# A minibinder against a Corynebacterium SAV-6107-like HEPN domain-containing protein

Target sequence: MTSQVISATTKFNHTADVSRARHQKLLDSAVLLVEQAREQFRTGEDVRAFELAYMAGLRLAGARVALSPVERKRRKPSSAWGQLALVDAEAERWAQRFQQFSGIRRDIDLGQAVEVSQLQVISLIKLVSEFLAEVSSVALVARSAA

Starting binder sequence: SIKLSEKSKKLIKRPVKTLKENIGKSEAELNEIYKDASEFLTPDEAKVFKKKFKEVLKLKAELE

Predicted structure:
Amino acid sequence: MTSQVISATTKFNHTADVSRARHQKLLDSAVLLVEQAREQFRTGEDVRAFELAYMAGLRLAGARVALSPVERKRRKPSSAWGQLALVDAEAERWAQRFQQFSGIRRDIDLGQAVEVSQLQVISLIKLVSEFLAEVSSVALVARSAA
Amino acid sequence: SIKLSEKSKKLIKRPVKTLKENIGKSEAELNEIYKDASEFLTPDEAKVFKKKFKEVLKLKAELE
């Protein structure tokens, strides 16, 4: 009885700590990637800036999922946007906004001669920067409510 | 009176060209492009960019 109670309590606290550590790691990575994307865009490296900004979006999706029940689901979509869409209605709206860029990213990944416009890069960096602020805000609220 | 490096002058040319290529869009749409592009410029670059944006708006009005 005593060992089961202590073990169950310890396991629950450890799982929450692991989720918070994964969340923070992904969030820190996204911050760096957004900064790198902005620098690449400023120097005219539009394709690289797009790649970095999109990668930051994927990291933020993972960070949001890490603090949600979706992280522990056995059956979940393989795509980061699919997993994000399961978190709640707001997360689904974020996933839909990022999916507008998925075709461009796929063409780049396939090695096709893709012309990424300056406006497309600006839009993606703006979007991922807004999502970064949102994910950071959600984490603060979750910690306070706990 | 603002002196910009040659690098800064080149960096401003990119969004000015984009505004001119989109000159057929509404003034509200051009203002959105201007605001978004300004966020990637230094304060001194942004001041020069603002003057260029006003010139693009004058050009737009003349083309009507």
């Amino acid at each position: 009885m005593t060992s089961q109670v202590i073990s169950a309590t310890t396991k629950f606290n450890h799982t929450a700590d692991v989720s918070r550590a994964r969340h923070q790691k992904l969030l820190d990575s996204a911050v760096l990637l957004v900064e790198q994307a902005r620098e690449q865009f400023r120097t005219g490296e539009d394709v690289r800036a797009f790649e970095l900004a999109y990668m930051a979006g994927l990291r933020l999706a993972g960070a949001r999922v890490a603090l949600s029940p979706v992280e522990r689901k056995r059956r979940k979509p393989s795509s980061a946007w699919g997993q994000l869409a399961l978190v709640d209605a707001e997360a689904e709206r974020w996933a839909q906004r990022f999916q507008q860029f998925s075709g461009i990213r796929r063409d780049i990944d396939l090695g096709q001669a893709v012309e990424v416009s300056q406006l497309q890069v600006i839009s993606l960096i703006k979007l991922v920067s807004e999502f970064l602020a949102e994910v950071s805000s959600v984490a603060l609220v979750a910690r306070s409510a706990a | 009176s603002i002196k910009l490096s040659e690098k800064s002058k080149k960096l401003i040319k990119r969004p000015v060209k984009t505004l001119k290529e989109n000159i057929g869009k509404s003034e509200a749409e051009l203002n959105e492009i201007y605001k978004d592009a300004s966020e990637f410029l230094t304060p001194d670059e942004a001041k020069v960019f603002k003057k260029k944006f006003k010139e693009v708006l004058k050009l737009k009005a003349e083309l009507e």

The site comprised two helical stretches of the target, one carrying R38, F41 and R42 and the other Q118, L119, I122, I125 and K126. It offered the 64-residue, three-helix binder a hydrophobic patch bordered by positive charges. All structures and binding effects here are model predictions, not experimental results.

Each variant was made from the working design, the best one up to that point, and compared with it.

## L11->E and F40->E

With L11->E and F40->E, the variant was far inferior by the score. Binder L11, in helix 1, had rested against target R42, and F40, in helix 2, against target R38, F41 and I125. The model could not place the variant reliably. Glutamate might seem suited to nearby arginines, but losing two hydrophobic side chains probably outweighed any attraction.

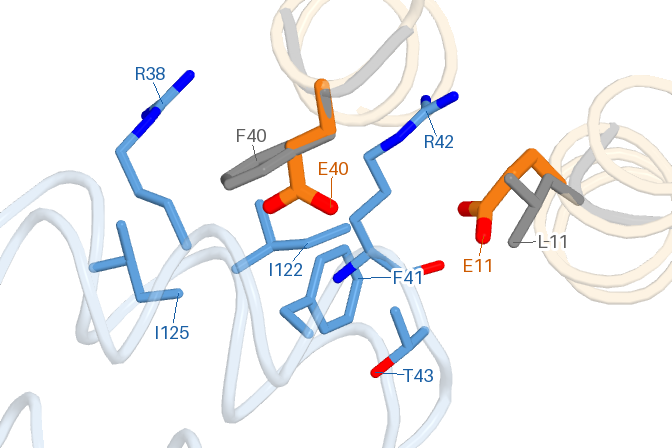
F40->E and L11->E laid onto the earlier pose near target R38, F41, R42 and I125, with old side chains gray, new ones orange and target residues blue. Dashes in these pictures mark polar contacts in a single prediction; the description keeps to bonds found in a majority of the models.

## L11->Y and D36->I

L11->Y with D36->I made binding less likely, by the model. Binder D36, in helix 2, had touched target I122 and formed a salt bridge with K126. Isoleucine cannot pair with that charge, and tyrosine may have been too bulky beside target R42. The pose was uncertain, and neither mutation could be singled out.

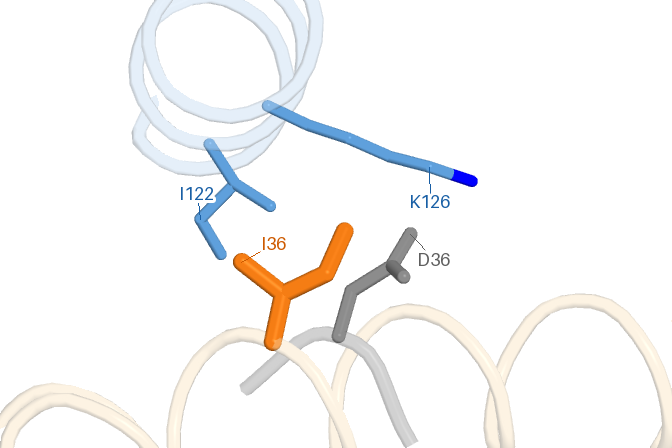
D36->I beside target I122 and K126.

## N22->W, F40->W and T42->D

Combining N22->W, F40->W and T42->D left the binder much less likely to bind, by the model. Binder N22 had only grazed target L119, as binder T42 had target R42. No dependable pose emerged. Tryptophan may have overfilled the space at position 40, though the other mutations could have contributed.

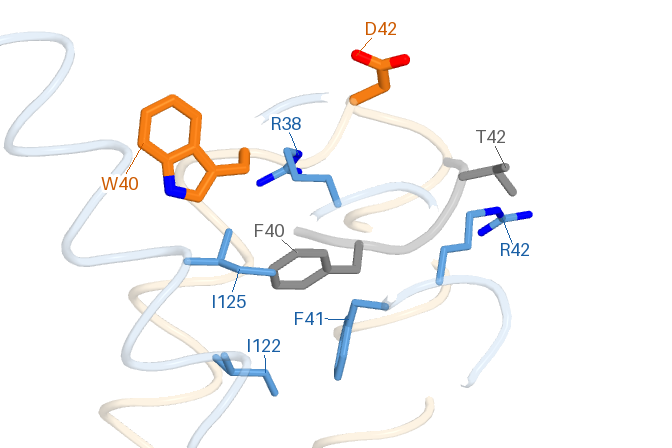
F40->W and T42->D laid onto the earlier pose near target R38, F41, R42, I122 and I125.

## E32->L and F40->P

The E32->L and F40->P variant was inferior by the score. Leucine removed the charge that had paired with target K126. Proline removed the aromatic ring and could have distorted the end of helix 2, whose backbone hydrogen-bonded to target R38 and R42. Without a reliable pose, these remained inferences.

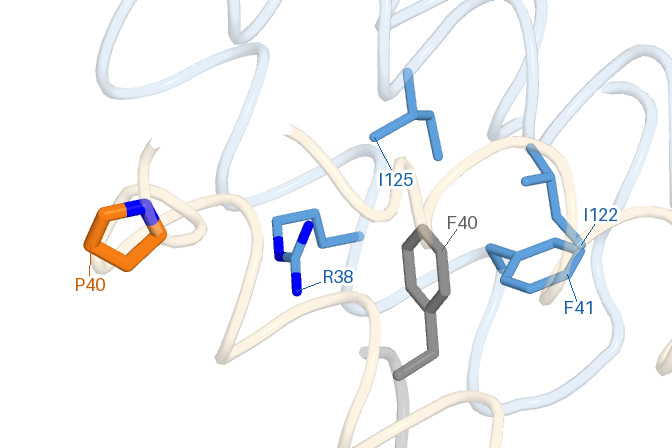
F40->P laid onto the earlier pose near target R38, F41, I122 and I125.

## T18->V and E62->K

By the model, T18->V with E62->K was more likely to bind. Binder T18, in helix 1, had hydrogen-bonded to target Q118 and packed against L119. Valine, similar in shape but lacking the hydroxyl, packed against both, so the hydrogen bond appeared dispensable. Position 62, in helix 3, had no lasting target contact either way, and its share of the gain was unknown. Both mutations entered the working design.

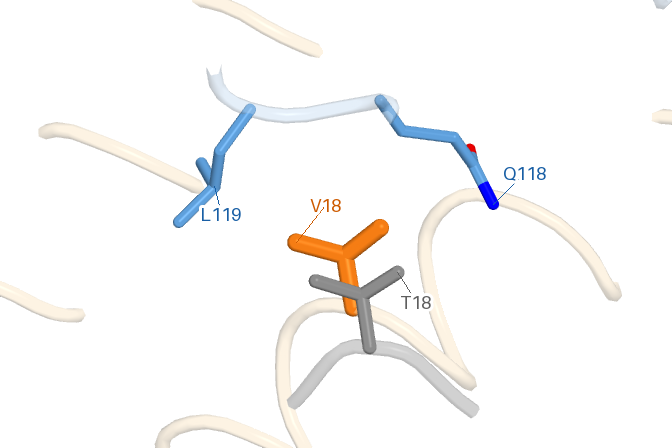
T18->V beside target Q118 and L119.

## F40->Y

F40->Y alone was superior by the score and was carried forward. Tyrosine kept the packing against target R38, F41 and I125 and the backbone hydrogen bond to R42. A ring with a polar tip plausibly suited a hydrophobic patch edged by arginine, but the unchanged contacts did not explain the gain.

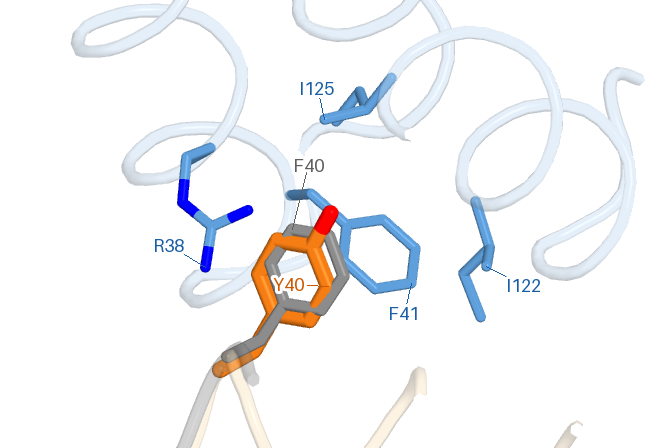
F40->Y among target R38, F41, I122 and I125.

## P15->L, E32->Q and Y40->F

Together, P15->L, E32->Q and Y40->F raised the likelihood of binding, by the model, and became the working design. Binder P15 had only brushed target Q118, whereas leucine packed against target F41. The restored F40 reached target I122 as well as its earlier partners.

Binder Q32 gave up the salt bridge to target K126, E39 lost one to target R38, and D36 shifted its packing from target I122 to K126. Added hydrophobic contact may have outweighed the lost charge pairs, and leucine also suits a helix better than proline, but no mutation was isolated.

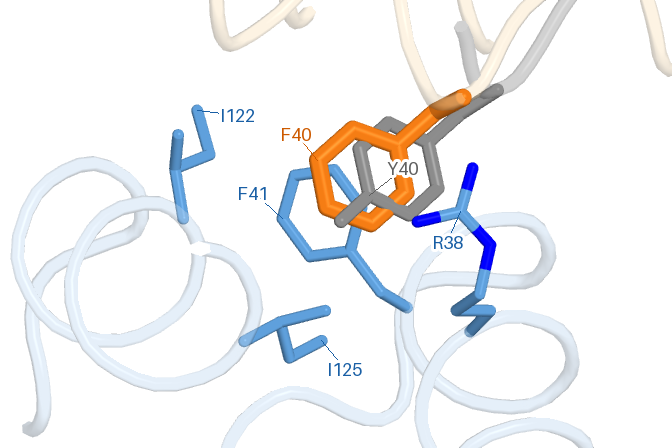
Y40->F among target R38, F41, I122 and I125.

## L11->T and E45->W

L11->T with E45->W was far inferior by the score. Threonine still touched target R42, but tryptophan at binder position 45, in helix 3, lost the salt bridge to that arginine and found no stable partner. R42 seemed to favor both a sizeable aliphatic neighbor and a negative charge, and this variant compromised both.

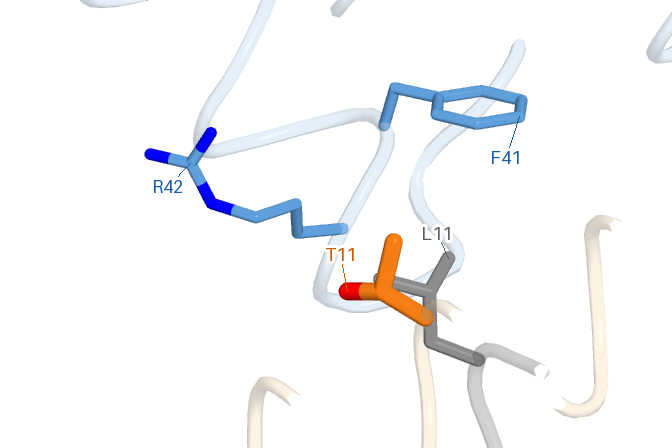
L11->T beside target F41 and R42.

## L11->G

On its own, L11->G made binding much less likely, by the model. Glycine lost the packing against target R42, and a new contact between binder R14 and target G44 did not compensate. Leucine probably mattered because it covered the arginine's nonpolar stem, although glycine may also have loosened helix 1.

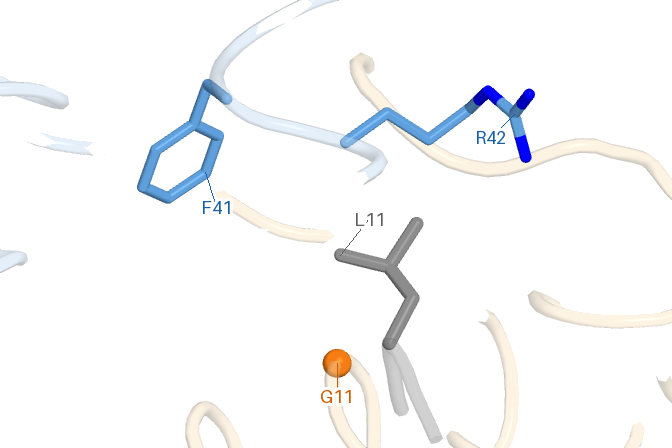
L11->G beside target F41 and R42.

## L11->W, K25->Y and Q32->Y

The variant carrying L11->W, K25->Y and Q32->Y was greatly inferior by the score. Binder K25, in a loop, and Q32 had made only glancing contact with target L119 and K126, respectively. The model found no convincing placement. Crowding beside target R42 would fit the earlier tyrosine result at position 11, but both variants included other mutations.

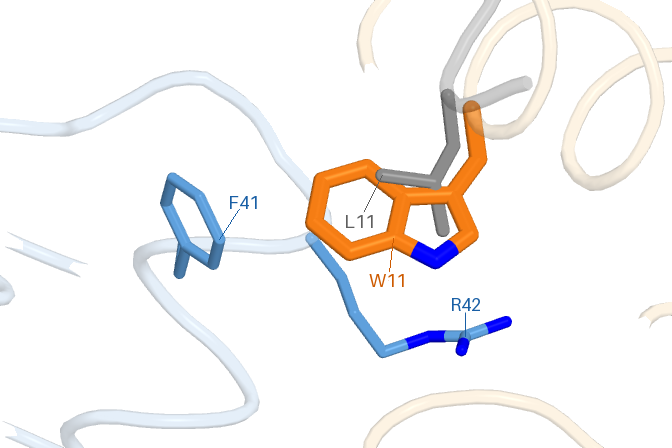
L11->W beside target F41 and R42.

## D36->N and L41->F

With D36->N and L41->F, the binder was less likely to bind, by the model. Asparagine still lay against target K126 but could not form the salt bridge. Binder loop position 41 remained marginal to target R42 with either side chain. The lost charge was the likelier cause, especially as binder position 32 was already neutral.

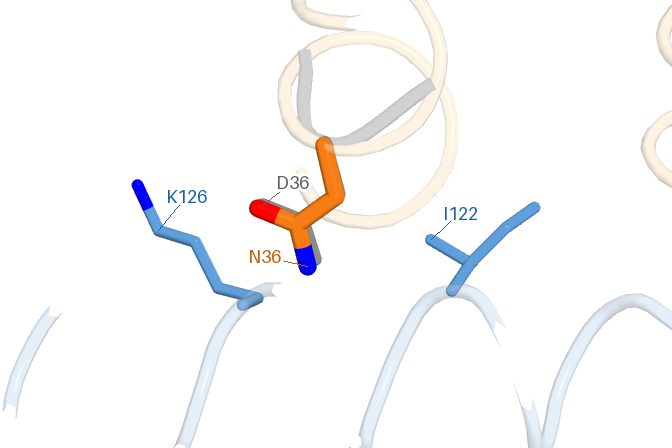
D36->N beside target I122 and K126.

## F40->L and E45->D

By the score, F40->L with E45->D was far inferior. Leucine kept contact with target F41, I122 and I125 but lost R38, which a flat ring may cover better. Aspartate kept the charge but, one carbon shorter, apparently could not reach target R42. Binder V18 also lost its packing against target L119. Either shortened side chain could have been responsible.

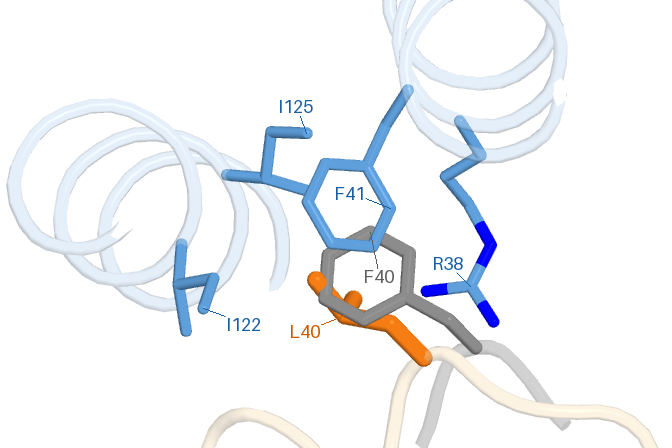
F40->L among target R38, F41, I122 and I125.

## R14->N

R14->N was about level by the score and was not kept. Binder R14, in helix 1, had hydrogen-bonded to the target F41 backbone, formed a salt bridge with D46 and packed against Q118. Asparagine retained only a faint touch on Q118. The arginine's contacts thus seemed to add little, perhaps because water competes for exposed polar groups.

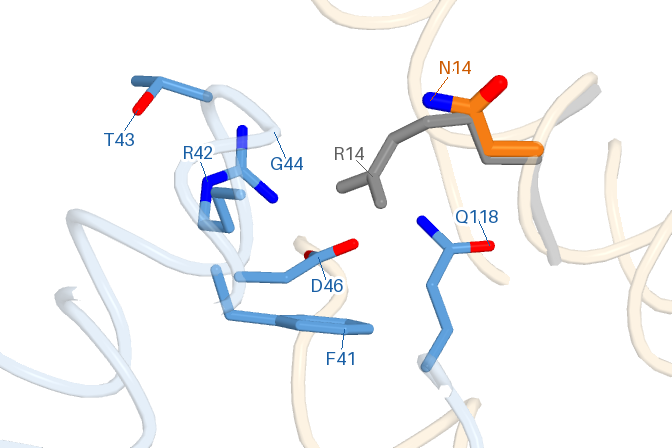
R14->N near target F41, R42, D46 and Q118.

## K13->S and V18->T

K13->S with V18->T was more likely to bind, by the model, and both mutations were kept. Binder T18 regained its hydrogen bond to target Q118 while packing against L119. Position 13 had no persistent target contact before or after. Binder R14 traded its bonds with target F41 and D46 for one to the R42 backbone.

Opposite swaps at position 18 had now both accompanied gains, each alongside another mutation, so neither threonine nor valine was established as preferable.

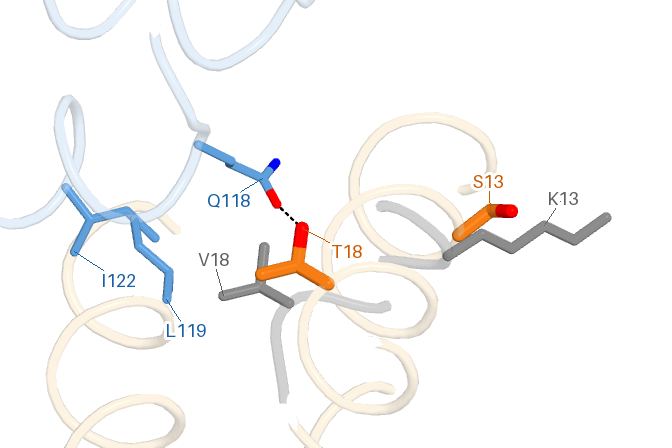
V18->T and K13->S, with target Q118, L119 and I122.

## I12->V, L41->A and T42->N

I12->V, L41->A and T42->N left the modelled likelihood of binding about the same and were not adopted. Binder position 12 stayed clear of the target, and loop positions 41 and 42 still only skimmed target R42. Binder R14 returned to target F41, D46 and Q118, again suggesting that its exact partners mattered little.

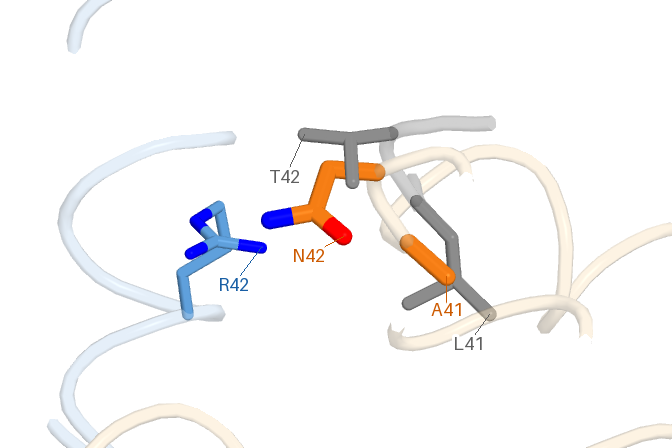
L41->A and T42->N beside target R42.

## L41->A and T42->N

Without the mutation at position 12, L41->A and T42->N were also roughly even by the score and were set aside. Both binder residues remained at the fringe of target R42, which probably explained why the loop tolerated them.

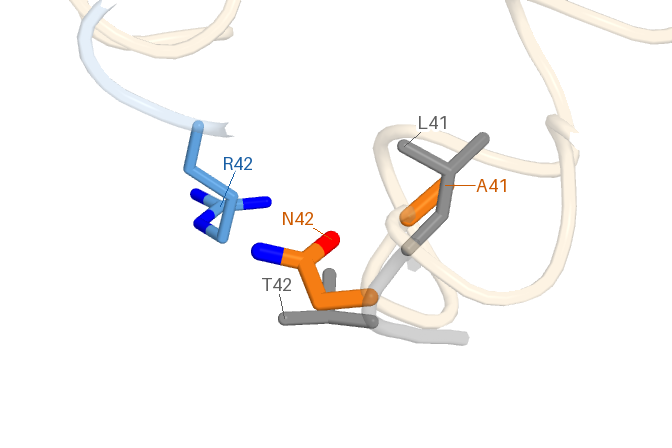
L41->A and T42->N near target R42.

## E6->P and K51->A

E6->P with K51->A made no appreciable difference to binding, by the model, and was not retained. Neither binder position, in helices 1 and 3 respectively, held a target contact before or after. Proline was perhaps tolerated because it sat near the start of its helix.

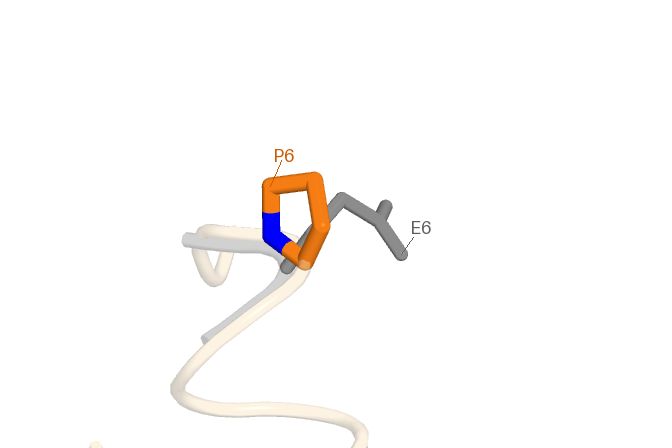
E6->P, with no target residue close enough to be drawn.

## The final design

The best design came from the K13->S and V18->T variant. It was far superior to the start by the score, with a confidently predicted interface. Its net mutations were K13->S, P15->L, E32->Q and E62->K.

Final binder sequence: SIKLSEKSKKLISRLVKTLKENIGKSEAELNQIYKDASEFLTPDEAKVFKKKFKEVLKLKAKLE

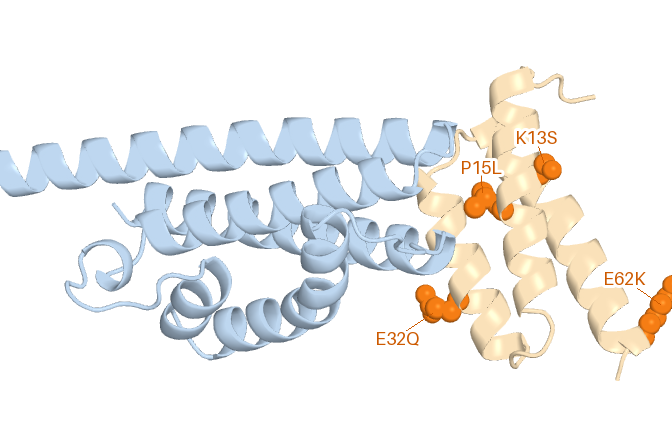
The final complex, with the target pale blue, the binder pale orange and side chains that differ from the start as orange spheres.

## What the target wanted from a binder

The predictions favored phenylalanine or tyrosine at binder position 40, over the patch formed by target R38, F41, I122 and I125. They favored leucine at 11 against target R42, and the best design added leucine at 15 against target F41. Threonine or valine at 18 suited target Q118 and L119, with binder I33 also covering L119.

Two acidic binder residues appeared worth keeping: D36 for target K126, and E45, at glutamate's full length, for target R42. Binder R14 and loop positions 41 and 42 tolerated some change.

The predictions argued most directly against removing the side chain at 11. Variants with polar or aromatic residues there, with glutamate, proline, leucine or tryptophan at 40, or with replacements at 36 or 45 also fared worse, though always with several mutations present at once.